The target is a helix-turn-helix domain-containing protein from Pseudomonadota.

Target sequence: MNRNKTKTSINAPDWHRAQIQCALRMKGYSLAQLSREYGLSSGTLANALSKPWLKGELIIAMKIGIPPEKIWPSRYYDDEKPVKRILRKVY

Starting minibinder: SEEEAAENGDGPGLKGLRFAAKELLKYFKKLVRMVEGTDDKNPDVKELKKDFKKVKKKGDEKDYEKLLKKMLKLILAMMAAVAEKNAQ

The predicted pose of the binder on its target:
Amino acid sequence: MNRNKTKTSINAPDWHRAQIQCALRMKGYSLAQLSREYGLSSGTLANALSKPWLKGELIIAMKIGIPPEKIWPSRYYDDEKPVKRILRKVY
Amino acid sequence: SEEEAAENGDGPGLKGLRFAAKELLKYFKKLVRMVEGTDDKNPDVKELKKDFKKVKKKGDEKDYEKLLKKMLKLILAMMAAVAEKNAQ
């Protein structure tokens, strides 16, 4: 029995990096431009496309205008449960 | 730098736009295969291939941007179909 009302979005694939960049471009942004606007080196925000990084994901999602869990379902859900994004273990 | 940005589809000019279109077409075909099992019978794949070839030959930045908008729209629709299939 499925208890999660957002199952359809959970089952969607992550957005491809080219898709993300094009969506930003359509909003008038580049990753390099956004990096600089947030006081980062020009290549830094692109790291959010390669691996989980909450700050970078939130910046990108805000500029595209959709929730970050719709862009990267795999980073925000594990076995249909929301994942705590700030609680990754430190080793 | 400009070469690294172009490879990520973030670069300026036609080179970056062409790379973005190439990557989005490849991704769209993957999504179609996930839903339909193959991509060679899908009319949108056939249309996008034709459009991309035309824009590569004689397209300017506006032509590429129009193509990319079309690809994004089709990708979002196919992602919804993938999600529906995965929910079954």

All structures and binding outcomes here are computed predictions, not measurements.

## Mutant 1: L72R

After L72R, the binder is predicted to lose affinity relative to the starting design, which remains the running best. Leu72, on binder helix 4, lies against target Gln19 and Cys22. Arginine keeps Cys22 but trades Gln19 for target Ala23. A long, charged side chain probably fits this largely nonpolar patch less well than leucine.

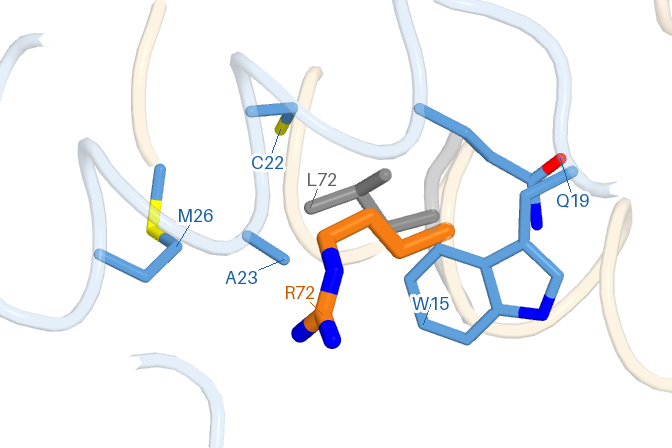
L72R, with the old side chain in gray, the new one in orange, and target Trp15, Gln19, Cys22, Ala23 and Met26 in blue. Here and below, any dashes link polar atoms that lie close in one sampled model; some don't hold up in repeat predictions, and the text doesn't count them.

## Mutant 2: L24V

Introducing L24V sharply lowers the binder's predicted affinity. From helix 2, Leu24 spans target Ala18, Gln19 and Cys22, whereas valine reaches only Ala18 and Cys22. Both side chains are hydrophobic, so the loss seems to come from valine's shorter reach or its branching next to the backbone.

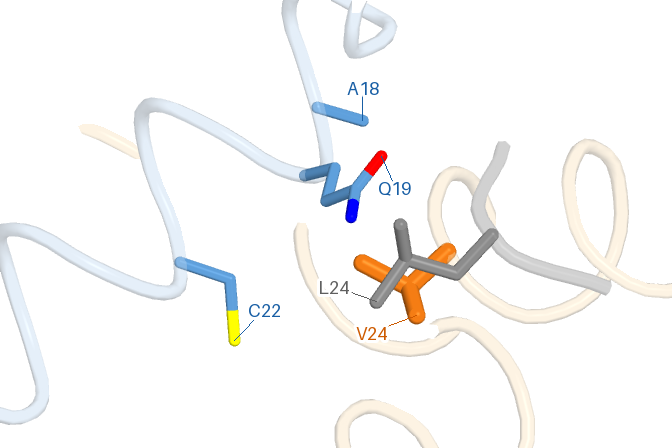
L24V beside target Ala18, Gln19 and Cys22.

## Mutant 3: L31Y+A83L

For L31Y+A83L, the prediction is far worse. Binder Leu31, on helix 2, only grazes target Pro13, while Ala83, on helix 4, nestles against target Thr8, Asn11 and Ala12. The mutant cannot be placed reliably on the target, so its contacts are unknown. Both substitutions add bulk, and either could be responsible.

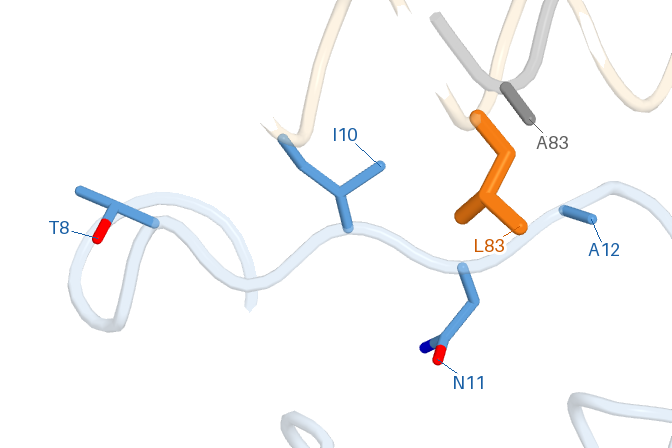
A83L with target Thr8, Ile10, Asn11 and Ala12.

## Mutant 4: V82I

After V82I, the binder is expected to roughly match the running best in affinity. Valine and isoleucine both rest on target Pro13 from helix 4. The extra carbon finds no new partner, and Val82 stays.

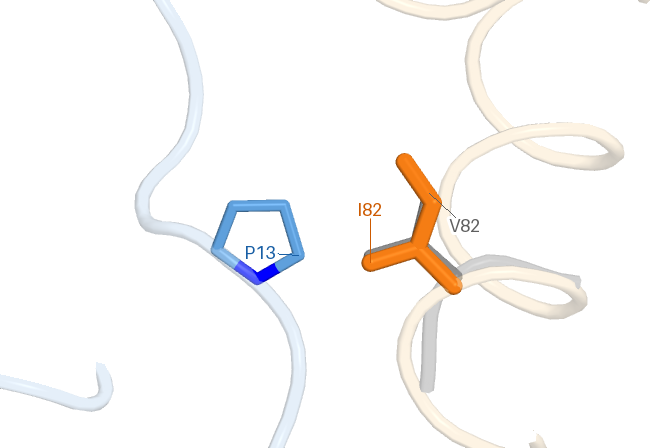
V82I next to target Pro13.

## Mutant 5: D10A+N86E

Introducing D10A+N86E greatly lowers the computed affinity. Asp10, in a binder loop, touches target Ser30 and Leu31 and hydrogen-bonds to the backbone of target Leu31 and Ala32. Asn86, on helix 4, bonds to the backbone of target Asn11. Alanine has no polar side chain and glutamate lacks asparagine's donor group, so either attachment might fail, but the modelled complex is too uncertain to say.

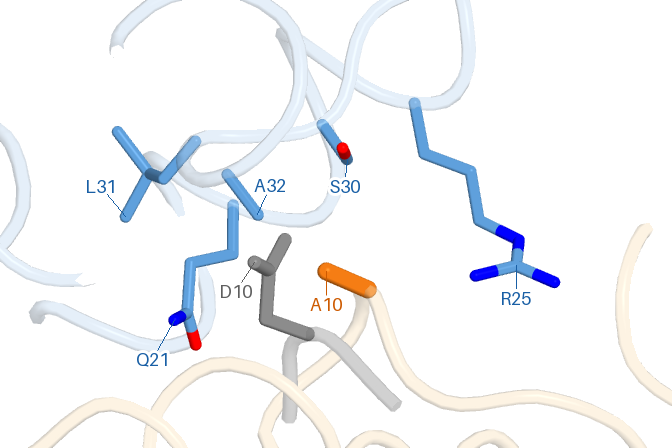
D10A, with the mutant laid onto the earlier design's pose, near target Gln21, Arg25, Ser30, Leu31 and Ala32.

## Mutant 6: V82M+A87Y

V82M+A87Y comes out far worse in the prediction. At the end of helix 4, Val82 rests on target Pro13 and Ala87 brushes target Asn11, but neither replacement holds a stable contact. Binder Tyr27 and Asn86 also lose their hydrogen bonds to the backbone of target Asp14 and Asn11. One or both larger side chains may unseat this end of the interface.

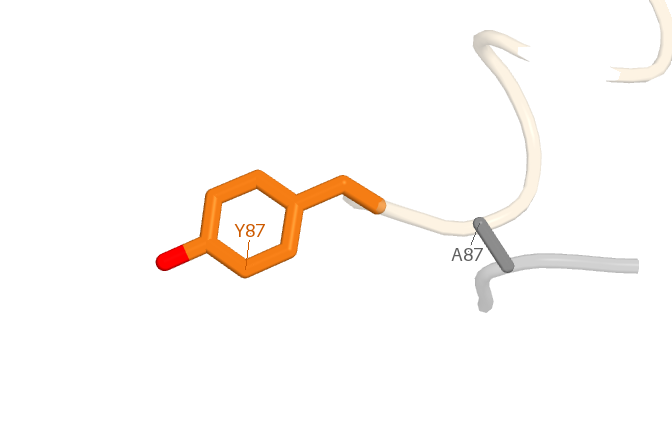
A87Y, with the old binder laid onto the new pose and no target residue close enough to draw.

## Mutant 7: E65M

After E65M, the binder is predicted to gain affinity over the running best. Glu65, on helix 4, hardly reaches target Arg25, whereas methionine lies against both Arg25 and target Met26. Its flexible, nonpolar chain plausibly suits Met26 and the hydrocarbon stem of the arginine: a charged target residue can also offer a packing surface. This mutant becomes the running best.

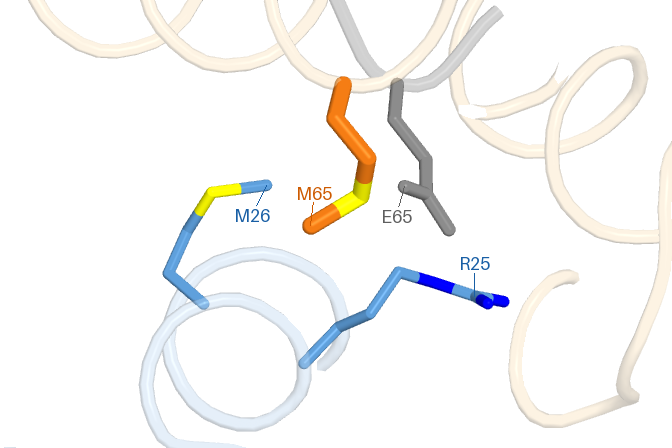
E65M beside target Arg25 and Met26.

## Mutant 8: D10T+V82Y

Introducing D10T+V82Y lowers the modelled affinity. In the binder loop, threonine gives up aspartate's hold on target Ser30, Leu31 and Ala32, and neighbouring Gly11 loses its backbone hydrogen bond to target Arg25. Tyr82 still meets target Pro13. The contacts point toward the loop as the cause, although the substitutions are not tested separately.

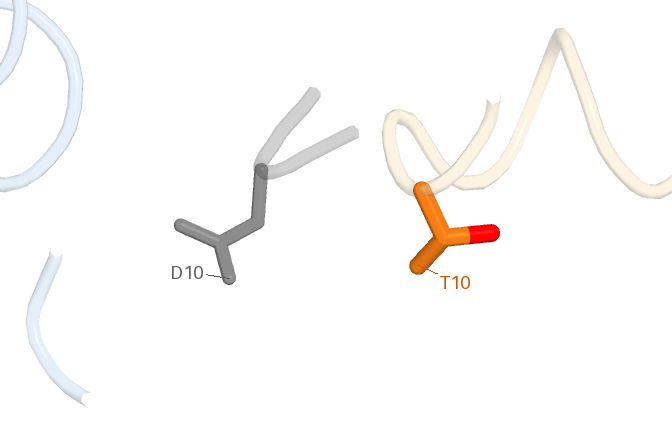
D10T, with the old binder laid onto the new pose and no target residue within drawing distance.

## Mutant 9: E7L+M79Q

For E7L+M79Q, the prediction is better. On helix 1, Glu7 has no lasting partner, whereas Leu7 leans on target Gln21 and makes a backbone hydrogen bond to target Arg25. On helix 4, Gln79 keeps methionine's contact with target Pro13 and exchanges packing against target Trp15 for a hydrogen bond to target Gln19.

These gains apparently outweigh losses in the binder loop, where Asp10 lets go of target Leu31 and Ala32, and Gly11 of target Arg25. Neither substitution can be credited alone, and both join E65M in the running best.

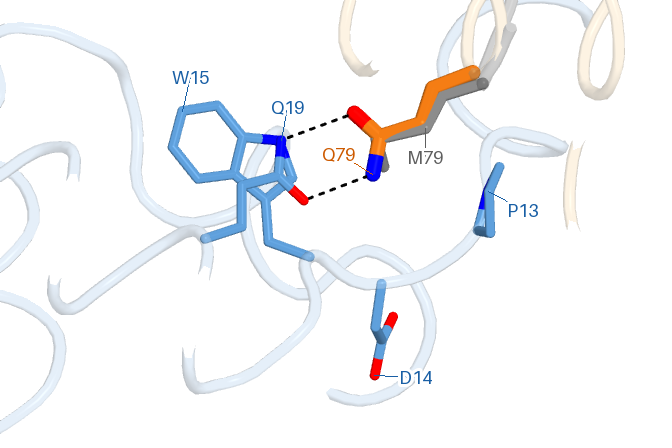
M79Q with target Pro13, Asp14, Trp15 and Gln19.

## Mutant 10: L24F+Q79M

After L24F+Q79M, the binder shows a large predicted loss in affinity. Phe24 keeps target Gln19 and Cys22 but leaves Ala18 for Met26, and the restored Met79 meets target Lys70 instead of Pro13 and Gln19. The whole binder shifts: its Phe19, Ala20 and Glu23 gain contacts, while its Gly9 and Tyr27 lose theirs. Since Met79 is compatible with the original pose, the bulky ring is the likelier cause.

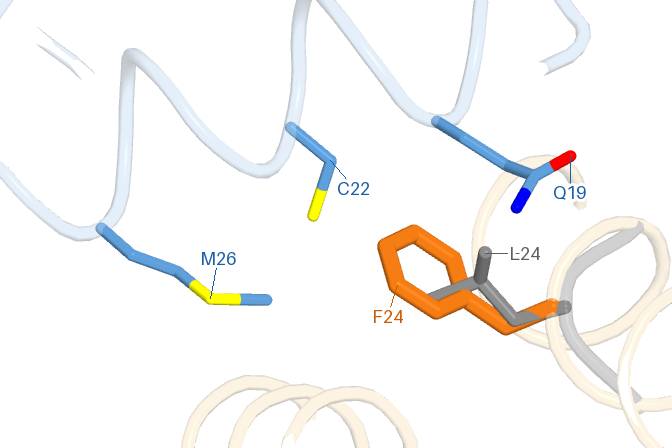
L24F, with the old binder laid onto the new pose, near target Gln19, Cys22 and Met26.

## Mutant 11: G9N+I75T

Introducing G9N+I75T leaves predicted affinity about the same. Binder loop position 9 bonds to target Arg25 through its backbone, which asparagine does just as glycine does. On helix 4, Thr75 keeps isoleucine's packing against target Gln19 and adds a hydrogen bond to it. Binder Asp10 and Tyr27 gain contacts while Leu72 loses target Cys22, and neither substitution is kept.

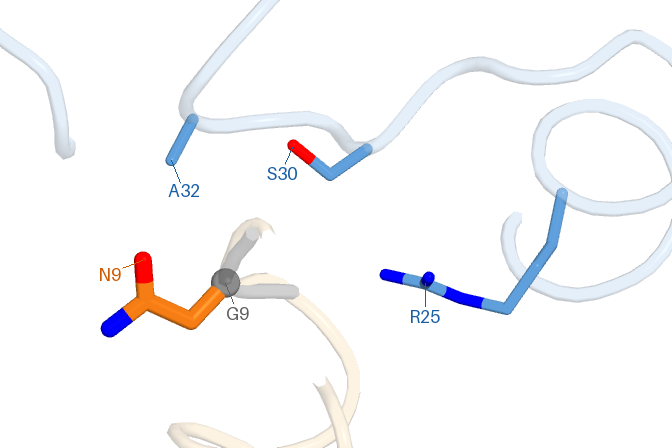
G9N near target Arg25, Ser30 and Ala32.

## Mutant 12: L72F

L72F comes out worse in the prediction. In the running best, Leu72 touches target Gln19, Cys22 and Met26, and phenylalanine extends that footprint to target Trp15 and Ala23. The contacts therefore do not explain the loss. Since arginine also fares worse here, the site may prefer leucine's size and shape.

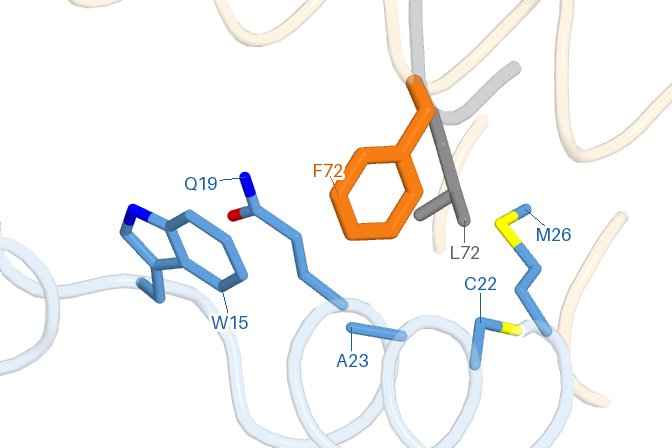
L72F among target Trp15, Gln19, Cys22, Ala23 and Met26.

## Mutant 13: L68R+L76I

After L68R+L76I, the binder is expected to bind far more weakly than the running best. Both positions lie on helix 4. Ile76 keeps leucine's contact with target Trp15. Arg68 keeps target Cys22 and reaches target Met26, which binder Met65 no longer touches. The arginine may displace Met65 and bring charge into a nonpolar patch, though Ile76 could share the blame.

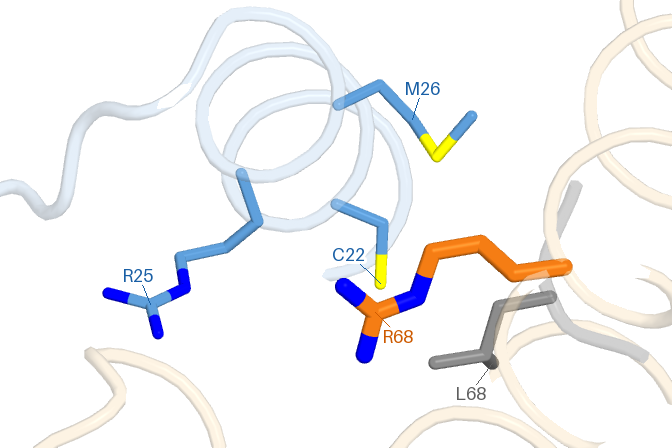
L68R beside target Cys22, Arg25 and Met26.

## Mutant 14: E4D+L68V

Introducing E4D+L68V roughly preserves the computed affinity. On helix 1, Asp4 retains glutamate's salt bridge to target Arg17 and hydrogen bond to target Gln21, losing only the packing against Gln21. Val68 still touches target Cys22 and adds Met26. Both shorter side chains seem to do the essential work, and the running best stands.

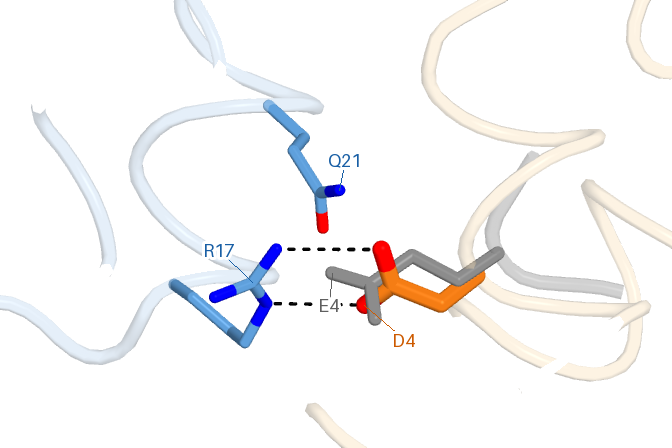
E4D with target Arg17 and Gln21.

## Mutant 15: A83Y

For A83Y, the prediction is no real difference. Ala83 sits against target Thr8 and Ala12, while tyrosine touches target Asn11 and Ala12. This edge of the interface apparently has room for a large ring without rewarding it, so alanine stays.

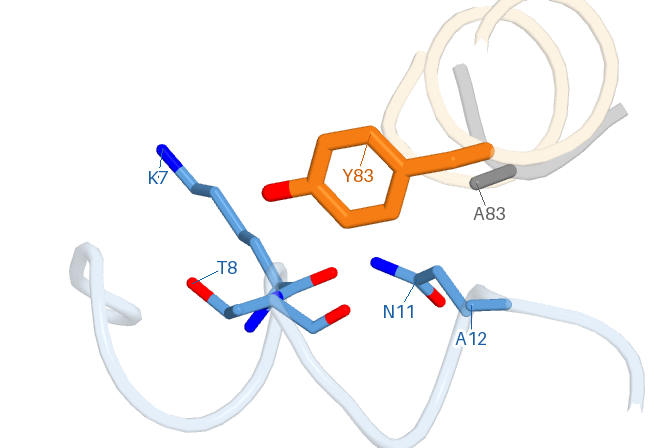
A83Y near target Lys7, Thr8, Asn11 and Ala12.

## Mutant 16: N8W

After N8W, modelled affinity is on a par with the running best. Asn8, on helix 1, hydrogen-bonds to target Gln21, touches target Leu31 and pairs backbone to backbone with target Ala32. Tryptophan preserves these interactions and adds packing against target Gln21 and Ala46, plus a backbone bond to Gln21. The added contacts bring no evident benefit, and Asn8 is retained.

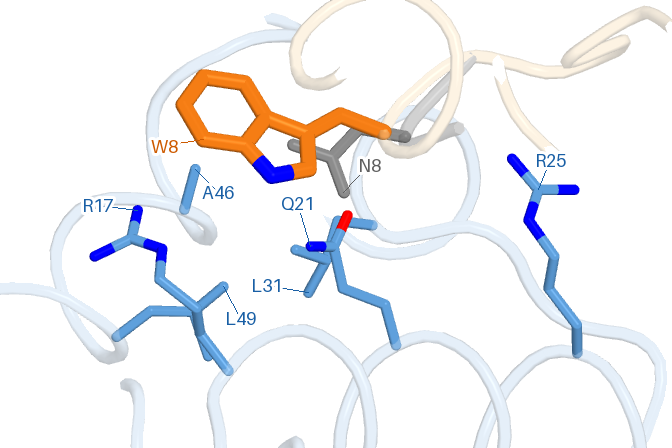
N8W among target Arg17, Gln21, Arg25, Leu31, Ala46 and Leu49.

## Mutant 17: N8L+D51E

Introducing N8L+D51E keeps predicted affinity about level. Leu8 drops the hydrogen bond to target Gln21 and the contact with target Leu31, and lies against target Gln21 and Ala46 instead. The backbone pairing with target Ala32 survives, which may explain this position's tolerance. On helix 3, neither Asp51 nor Glu51 engages the target consistently. The pair is not carried forward.

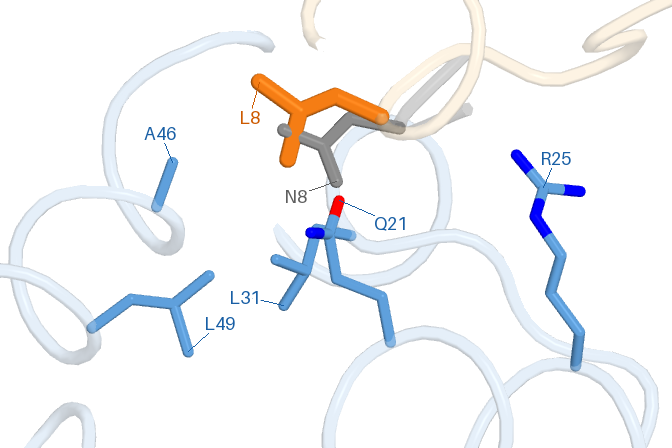
N8L among target Gln21, Arg25, Leu31, Ala46 and Leu49.

## Mutant 18: L24I+I75V

L24I+I75V is predicted to be far worse. Val75 maintains isoleucine's contact with target Gln19, but Ile24 loses Gln19 and holds only target Ala18 and Cys22. The same pattern appears with L24V alone, suggesting that position 24 is the problem. Isoleucine has the same atoms as leucine but, like valine, branches next to the backbone.

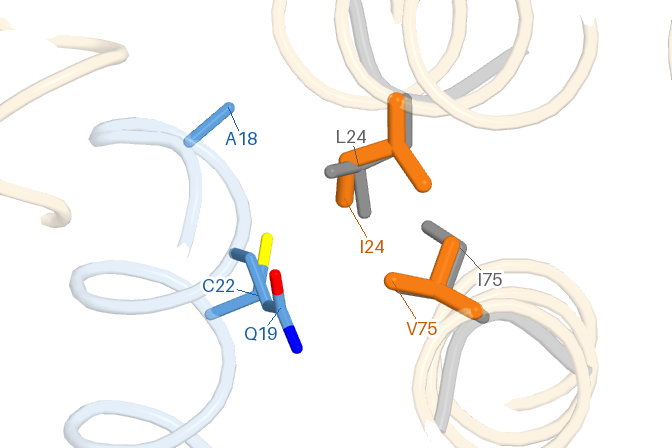
L24I+I75V beside target Ala18, Gln19 and Cys22.

## Mutant 19: V82A+A87G

After V82A+A87G, the binder is expected to have about the same affinity as the running best. Ala82 only skims target Pro13, where valine packs, and Gly87 stays as marginal to target Asn11 as alanine. These side chains seem to contribute little, and neither substitution is adopted.

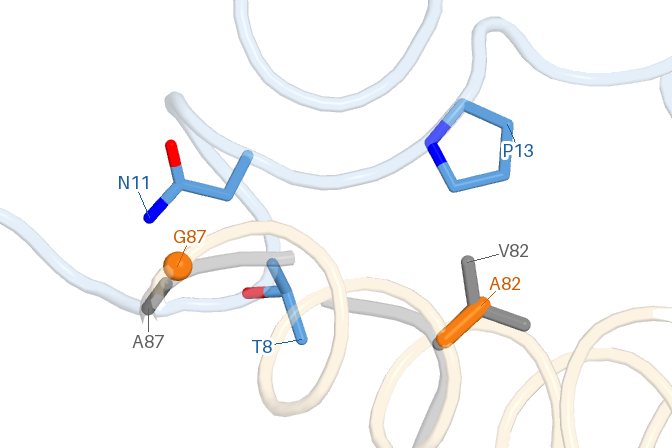
V82A+A87G with target Thr8, Asn11 and Pro13.

## The overall best design

The best design carries E7L+E65M+M79Q. It is predicted to bind far better than the starting design, with a confidently modelled interface.

Final sequence: SEEEAALNGDGPGLKGLRFAAKELLKYFKKLVRMVEGTDDKNPDVKELKKDFKKVKKKGDEKDYMKLLKKMLKLILAMQAAVAEKNAQ

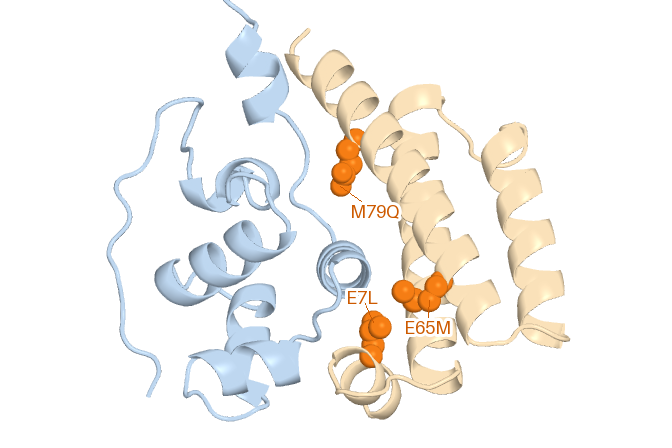
The whole final complex, with the target in pale blue, the binder in pale orange and the side chains of E7L+E65M+M79Q as orange spheres.

## What this target wants from a binder

The predictions favor well-fitted nonpolar side chains against target Ala18, Gln19, Cys22 and Met26. Leucine is the best residue tried at binder positions 24 and 72, and methionine improves on glutamate at 65. Binder Leu68, Ile75 and Leu76 extend this surface as far as target Trp15, with valine at 68 and threonine at 75 each tolerated in a paired mutant.

Around this core, the favored design makes polar contacts: binder Glu4 with target Arg17, Asp10 with target Arg36, and Tyr27 and Asn86 with the backbone of target Asp14 and Asn11. Leu7 and Gln79 are favored as a pair, the first packing against target Gln21 and the second bonding to target Gln19. Binder positions 7 to 9 also hold target Arg25 and Ala32 through their backbone, and both 8 and 9 accept other side chains.

The predictions argue against valine at binder position 24 and arginine or phenylalanine at 72. Less certainly, because the evidence comes from paired substitutions, they disfavor isoleucine or phenylalanine at 24, arginine at 68 and replacing Asp10. Positions 82, 83 and 87 allow some variation without gain, but V82M+A87Y is a combination to avoid.